The target is a sulfurtransferase TusA family protein from Actinomycetes.

Target sequence: MATPTRYRLDVLGHPCPFPLVEAAVALEQLEAGDELAIAFDCPEATRSLPAWAHTQGHEVTALDHRDGSWTITLRKA

Starting nanobody, numbered sequentially along the chain: QLQLVESGGGLVQAGGSMRLSCAASRNIANWPRGWHRQAPGKQRELVAKIYYSITIYADSVKGRFTISRDNTKNTVYLQMNSLKVEDTAVYYCAAEPRSTDDDYWGQGTQVTVSS

The predicted pose of the binder on its target:
């Protein structure tokens, strides 16, 4: 069995709401069970990304904050 | 039919850089395109993918590899920096139709990183 692979998307410097759109497109490119770690500094996305993930059935496995930026990790349903 | 032609592989020392190119025989700018690699005895893995403005990287290459494209040349590139011995693999270019059709693959290009 292949282990789910972790991928990264960097959207630092992208204004709201573009990180959400970009995360959605990026997840379309991955397989179910893969993880996507998304780096962003749009504060609204700290709420909108988890909310959107729930509506899609994706799991939020981590949300980390560091000095004005965040990394959220989503597991694709 | 679509043809993908890879170039740029070869032998390089650890810490070195190499650029791979994949030219498509026609305009497929709206298709996801990417690089996969397969090391001996391992499964093929996605390394990087580009679709419109979105670039995605495997954790193992983030910060060292950059995928880019020049749609006027129907070409996608993989710039590989800070190469490690574990990057040694056959690298394949892939293009993904937005239909039920199978993906298109290049023939592969060997990248060998020596210590």
């Amino acid at each position: 069995m292949a282990t789910p692979t972790r991928y990264r998307l960097d959207v630092l410097g992208h204004p709201c709401p573009f990180p959400l759109v970009e995360a959605a497109v990026a997840l379309e490119q991955l397989e179910a069970g893969d993880e996507l770690a998304i780096a962003f500094d749009c504060p609204e996305a700290t709420r909108s990304l988890p909310a959107w993930a729930h509506t899609q059935g994706h799991e939020v496995t981590a949300l980390d904050h560091r000095d004005g930026s965040w990394t959220i990790t989503l597991r694709k349903a | 039919q679509l043809q993908l032609v890879e170039s740029g592989g070869g032998l390089v020392q650890a810490g070195g850089s190499m650029r791979l190119s994949c030219a498509a025989s026609r305009n497929i700018a709206n298709w996801p395109r990417g690089w996969h690699r397969q090391a001996p005895g391992k499964q093929r893995e996605l390394v990087a993918k580009i679709y419109y403005s979105i670039t995605i990287y495997a954790d193992s290459v983030k910060g060292r590899f950059t995928i880019s494209r020049d749609n006027t040349k129907n070409t996608v590139y993989l710039q590989m920096n800070s190469l490690k011995v574990e990057d040694t693999a056959v690298y394949y270019c892939a293009a993904e139709p937005r239909s039920t059709d199978d993906d298109y693959w290049g023939q592969g290009t060997q990248v060998t990183v020596s210590s």

All structures and binding outcomes here come from computation, not from experiment.

With I28T and I54M installed, the nanobody is predicted to be a poorer binder than the starting design. The binder's I28, in CDR1, makes no lasting contact with the target, whereas I54, in CDR2, rests against the target's helical residues E22, V25 and A26. The mutant cannot be placed reliably on the target. Flexible methionine may suit the helix less well than branched isoleucine, but either substitution could be responsible.

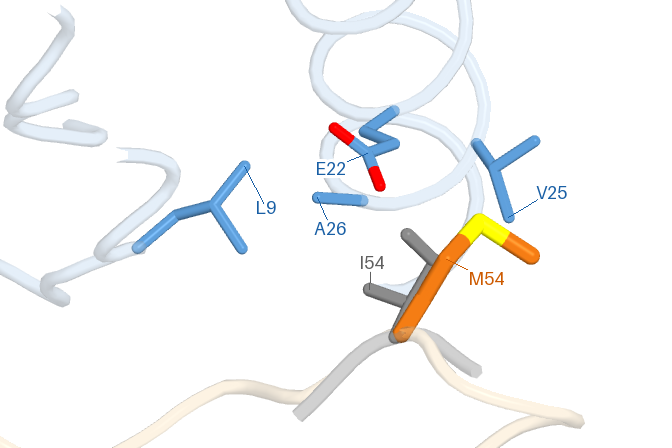
Binder I54M laid onto the earlier pose, with the old side chain gray, the new one orange and target residues L9, E22, V25 and A26 blue. Dashes in these pictures mark polar contacts in a single prediction; the text goes by what most predictions agree on, which may be fewer bonds.

Changing the starting design by Y51L and I56W loosens its predicted hold on the target. Both positions are in CDR2: Y51 lies against the target's V25 and Q29, while I56 spans the target's strand residue Y7 and helix residues A26 and Q29. No dependable binding geometry emerges. Tryptophan may be too bulky to sit between strand and helix, although this pair cannot establish that.

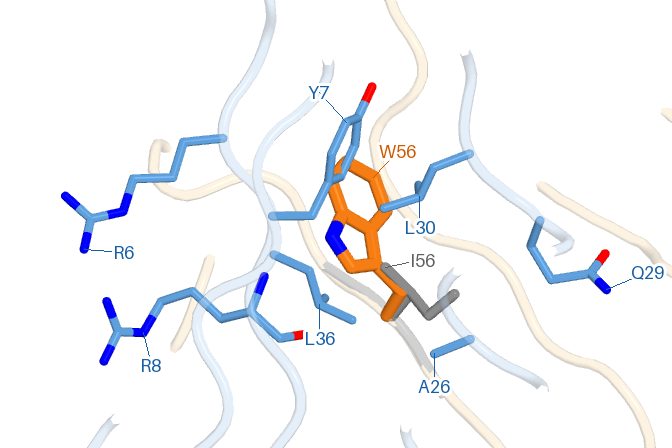
Binder I56W laid onto the earlier pose, among target residues including Y7, A26 and Q29.

With K49R and Y57F applied in CDR2, binding is expected to fall below that of the start. The binder's K49 touches the target's Q29 and hydrogen-bonds to its backbone, and the binder's Y57 pairs backbone to backbone with the target's R8. Arginine keeps the charge and phenylalanine keeps the ring, yet the mutant's placement is uncertain, so the contacts offer no explanation.

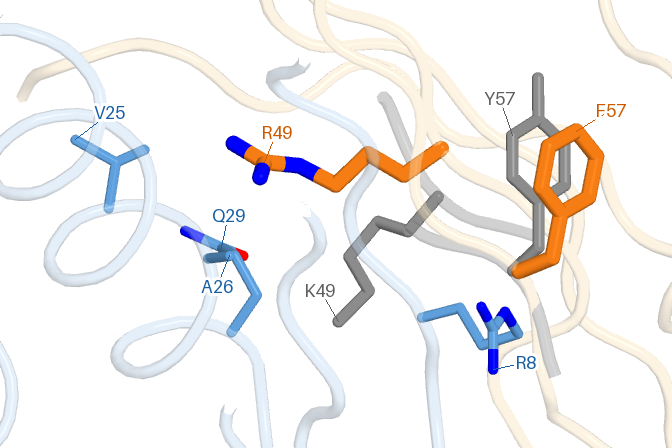
Binder Y57F and K49R with target residues R8, V25, A26 and Q29.

Carrying I56V and Y57Q, the nanobody is predicted to be about equivalent to the start, which remains the running best. Valine, one carbon shorter than isoleucine, still reaches the target's A26 but no longer Y7 or Q29. The binder's Q57 preserves the hydrogen bond to the target's R8, illustrating how a bond between backbones can survive a very different side chain.

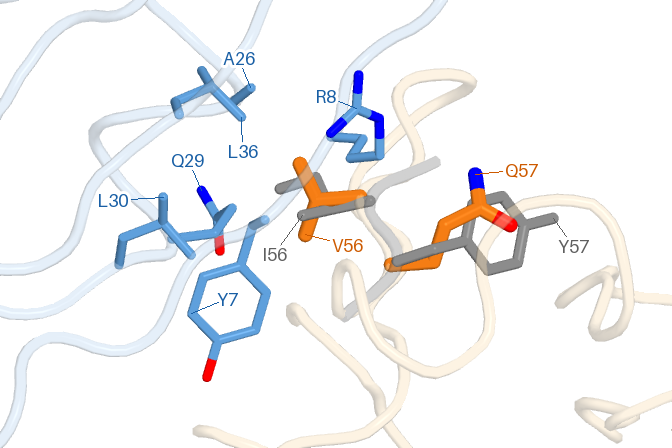
Binder I56V and Y57Q with target residues including Y7, R8, A26 and Q29.

The next change is S53L with I56V, and the predicted hold is looser than the running best's. The binder's S53, in CDR2, only grazes the target's E22, and the mutant has no trustworthy pose. Since V56 is tolerated alongside Q57, suspicion falls on placing a larger, nonpolar leucine near a glutamate, though neither substitution is tested alone.

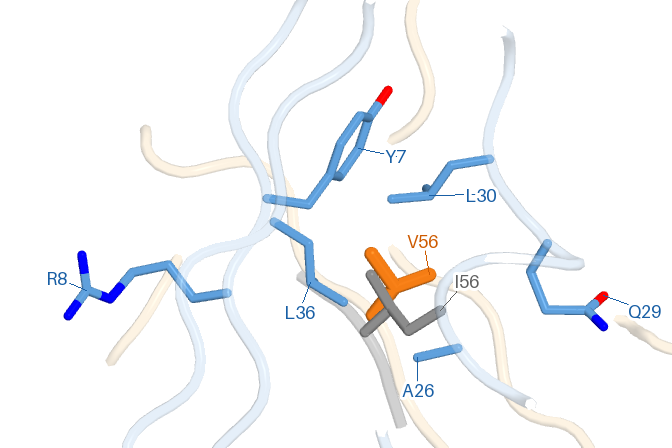
Binder I56V laid onto the earlier pose, near target residues including Y7, A26 and Q29.

With I56F applied alone, predicted binding is reduced relative to the running best. Isoleucine's packing against the target's Y7, A26 and Q29 gives way to an ill-defined complex. Phenylalanine is also hydrophobic, so the likely problem is shape: a broad, rigid ring may not fit where a branched aliphatic chain does.

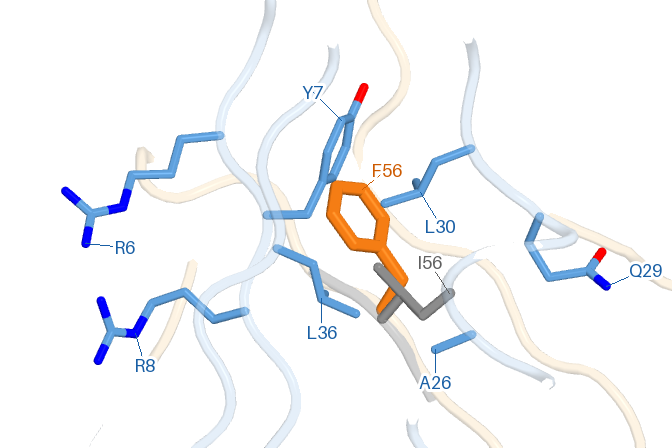
Binder I56F overlaid on the earlier pose, with target Y7, A26, Q29 and their neighbors.

With Y51E and I56N installed, the mutant is expected to prove an inferior binder, and the start stays the running best. The substitutions put a charge where the binder meets the target's V25, and an amide where it meets the target's Y7 and A26. The new contacts cannot be read with confidence, but stripping water from polar groups to bury them against such surfaces is plausibly costly.

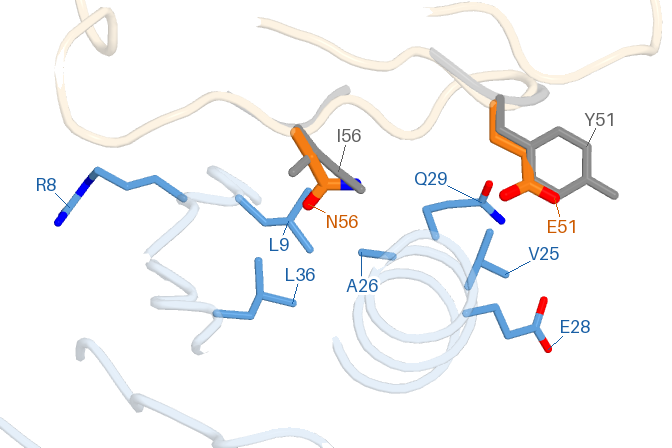
Binder I56N and Y51E laid onto the earlier pose, with target residues including V25, A26 and Q29.

The change to Y51V alone makes the predicted hold far tighter, and this mutant becomes the running best. Valine touches the target's V25 and Q29, as tyrosine does, but the surrounding contacts shift. The binder's K49 trades its hydrogen bond to the backbone of the target's Q29 for one to that residue's side chain. The binder's P32 no longer packs against Q29, and its I54 gives up the target's A26. A compact, nonpolar side chain may let CDR2 settle more comfortably on the helix, even at the price of some contacts.

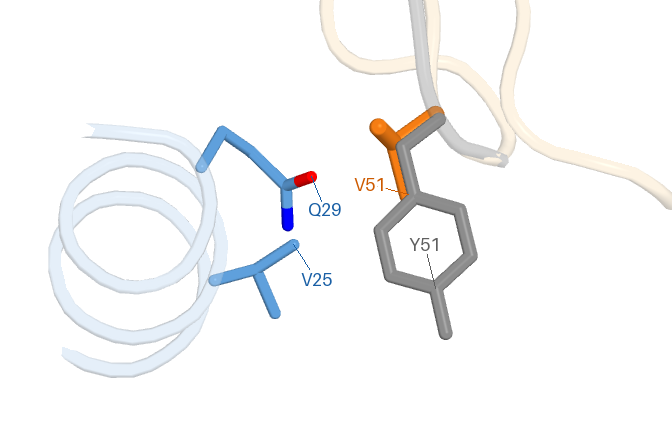
Binder Y51V with target residues V25 and Q29.

With R33V and T55E added to Y51V, predicted binding is enhanced, and both substitutions join the running best. Binder position 33, in CDR1, has no persistent target contact before or after, and position 55, in CDR2, merely brushes the target's R8 and L9 in both designs. The contacts therefore do not explain the gain. Removing a positive charge and adding a negative one might favor an approach to the target's R8, but neither substitution can be credited separately.

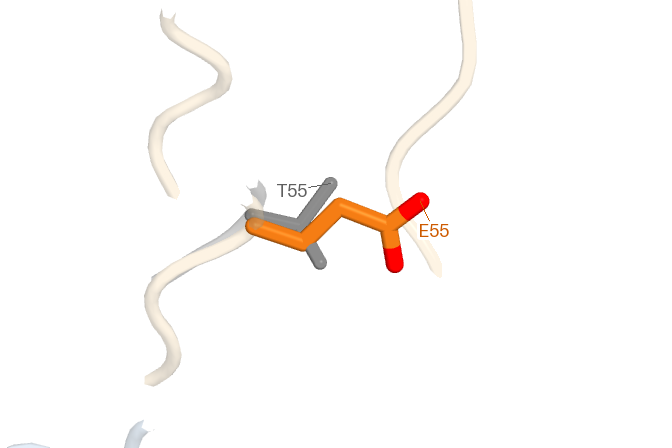
Binder T55E, with no target residue close enough to be drawn.

With Y57D and A58W installed, the nanobody is predicted to be a far poorer binder than the new running best. The binder's Y57 supplies the backbone bond to the target's R8, and its small CDR2 neighbor A58 sits against the target's Y7. The mutant finds no convincing pose. Tryptophan could wedge the paired backbones apart, although aspartate may also contribute.

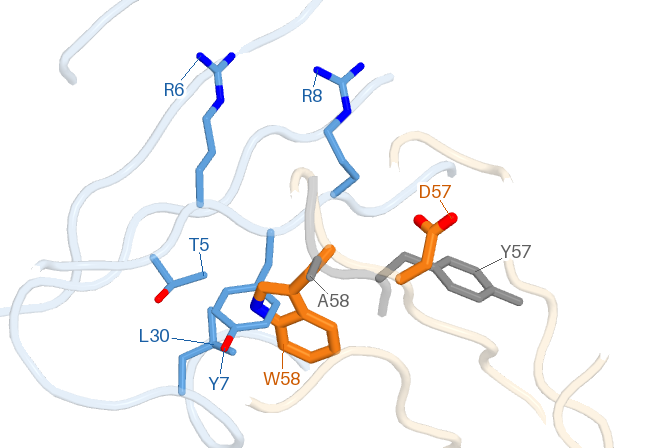
Binder Y57D and A58W laid onto the earlier pose, with target T5, R6, Y7, R8 and L30.

Changing the running best by K49I and Y57F leaves the modelled hold far looser. Isoleucine lacks the amino group with which the binder's K49 hydrogen-bonds to the target's Q29, a plausible cause, though there is no reliable complex to inspect. Both this mutant and the K49R mutant also carry Y57F, so the effects of the two positions remain entangled.

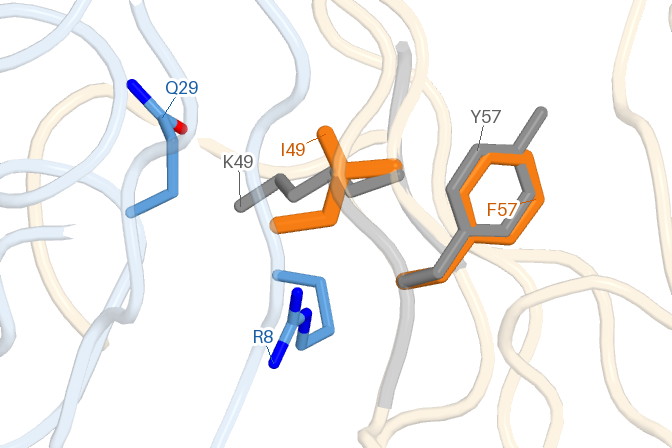
Binder K49I and Y57F overlaid on the earlier pose, with target R8 and Q29.

With I56A applied to the running best, binding is expected to be greatly reduced. The mutant has no well-defined position on the target. Alanine's lone methyl group probably cannot fill the space that isoleucine occupies among the target's Y7, A26 and Q29. Because nothing else changes, the loss belongs to binder position 56.

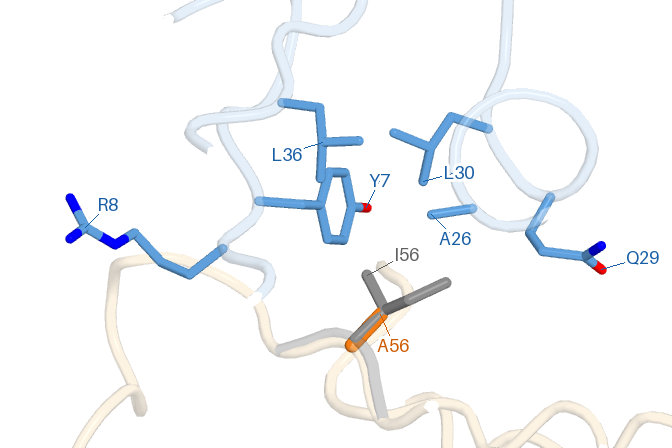
Binder I56A laid onto the earlier pose, among target residues including Y7, A26 and Q29.

With I56W installed instead, the mutant is predicted to be far inferior to the running best. Again no credible arrangement replaces isoleucine's contacts, and this time tryptophan has no partner substitution to share the blame. Together with alanine and phenylalanine, it suggests a site that accepts only a narrow range of sizes.

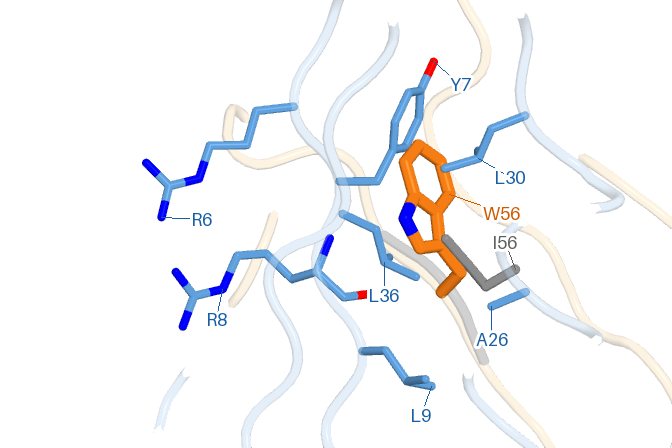
Binder I56W overlaid on the earlier pose, with target residues including Y7, A26, L30 and L36.

The next change is I54M with I56A, and the predicted hold is far looser than the running best's. It replaces both the isoleucine resting on the target's E22 and V25 and the one bridging strand and helix, leaving the pose unresolved. I56A alone already causes a large predicted loss, so this mutant says little about methionine.

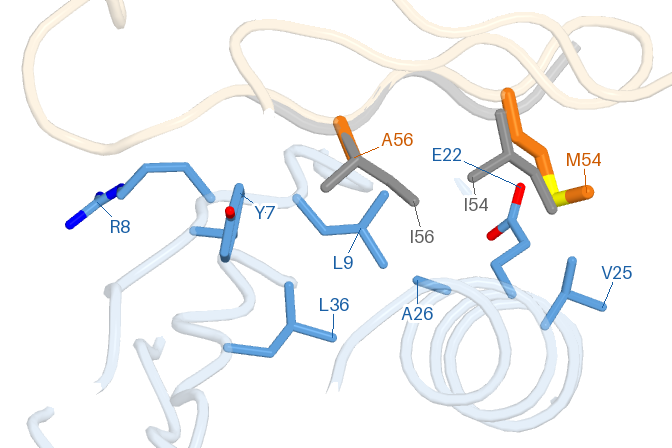
Binder I54M and I56A laid onto the earlier pose, with target residues including Y7, E22, V25 and A26.

With P32Q and E55I applied, predicted binding is reduced, and the running best stands. In CDR1, glutamine skims the target's Q29 just as proline does, and binder position 55 stays at the fringe of the target's R8 and L9. Elsewhere, a backbone hydrogen bond between the binder's framework residue L46 and the target's Y7 is lost. A subtle shift in seating or the missing negative charge could be responsible.

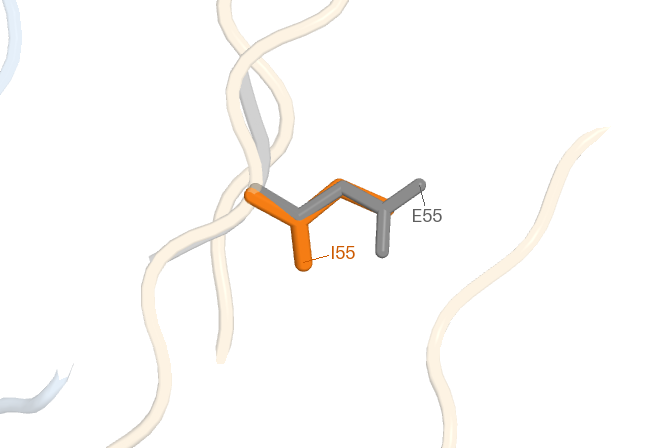
Binder E55I, with no target residue near enough to be shown.

With E55T and I56A installed, the nanobody is expected to prove a much weaker binder than the running best. Binder position 55 regains its original threonine, while position 56 loses most of the side chain that meets the target's Y7, A26 and Q29. The complex cannot be modelled with confidence, and I56A is probably enough to account for the drop.

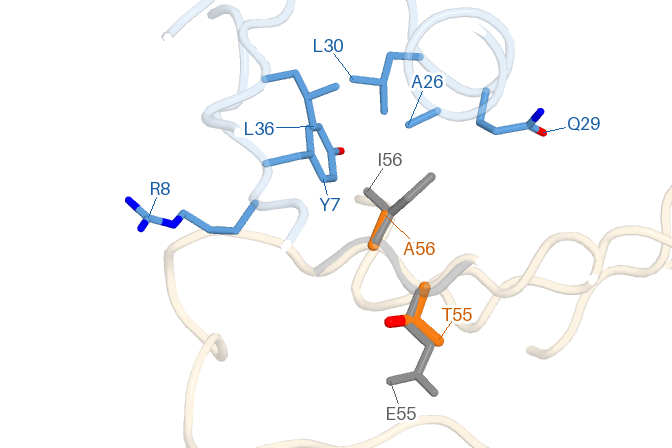
Binder I56A and E55T laid onto the earlier pose, with target residues including Y7, R8, A26 and Q29.

The best design of the series carries R33V, Y51V and T55E. It is predicted to bind far better than the start, and its interface is modelled with moderate confidence.

Final sequence: QLQLVESGGGLVQAGGSMRLSCAASRNIANWPVGWHRQAPGKQRELVAKIVYSIEIYADSVKGRFTISRDNTKNTVYLQMNSLKVEDTAVYYCAAEPRSTDDDYWGQGTQVTVSS

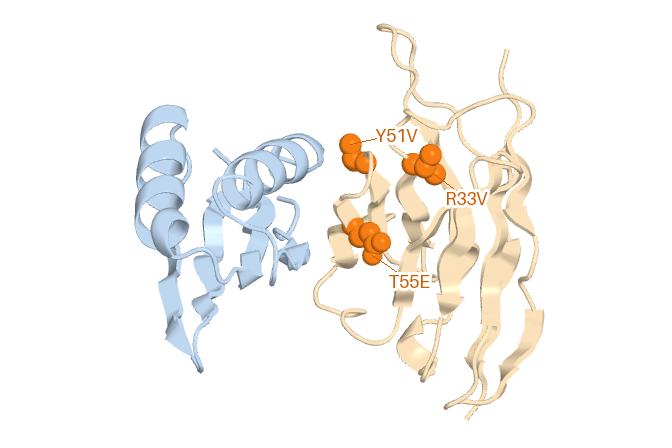
The whole final complex, with the target pale blue, the binder pale orange and the side chains that differ from the start as orange spheres.

Against this target, the predictions favor branched, nonpolar CDR2 side chains facing the helix. The clearest preferences are valine over tyrosine at binder position 51, against the target's V25 and Q29, and isoleucine at position 56, among the target's Y7, A26 and Q29. Valine at 56 is tolerated in one pairing only. The favored design also keeps I54 against the target's E22 and V25, and K49 as a hydrogen-bond donor to the target's Q29, though neither is varied alone.

Along the target's strand, the modelled binder uses the backbones of Y57 and D59 to pair with the target's R8 and R6, respectively, while its L46 and small A58 meet the target's Y7. The binder's acidic D59 adds a salt bridge to the target's R8, against which the binder's K62 also lies despite their like charges. Valine at binder position 33 and glutamate at 55 are favored as a pair.

Above all, the predictions argue against alanine or aromatic rings at binder position 56. On the weaker evidence of paired substitutions, they also discourage polar residues at 51 and 56, bulk at 53 or 58, and replacing K49.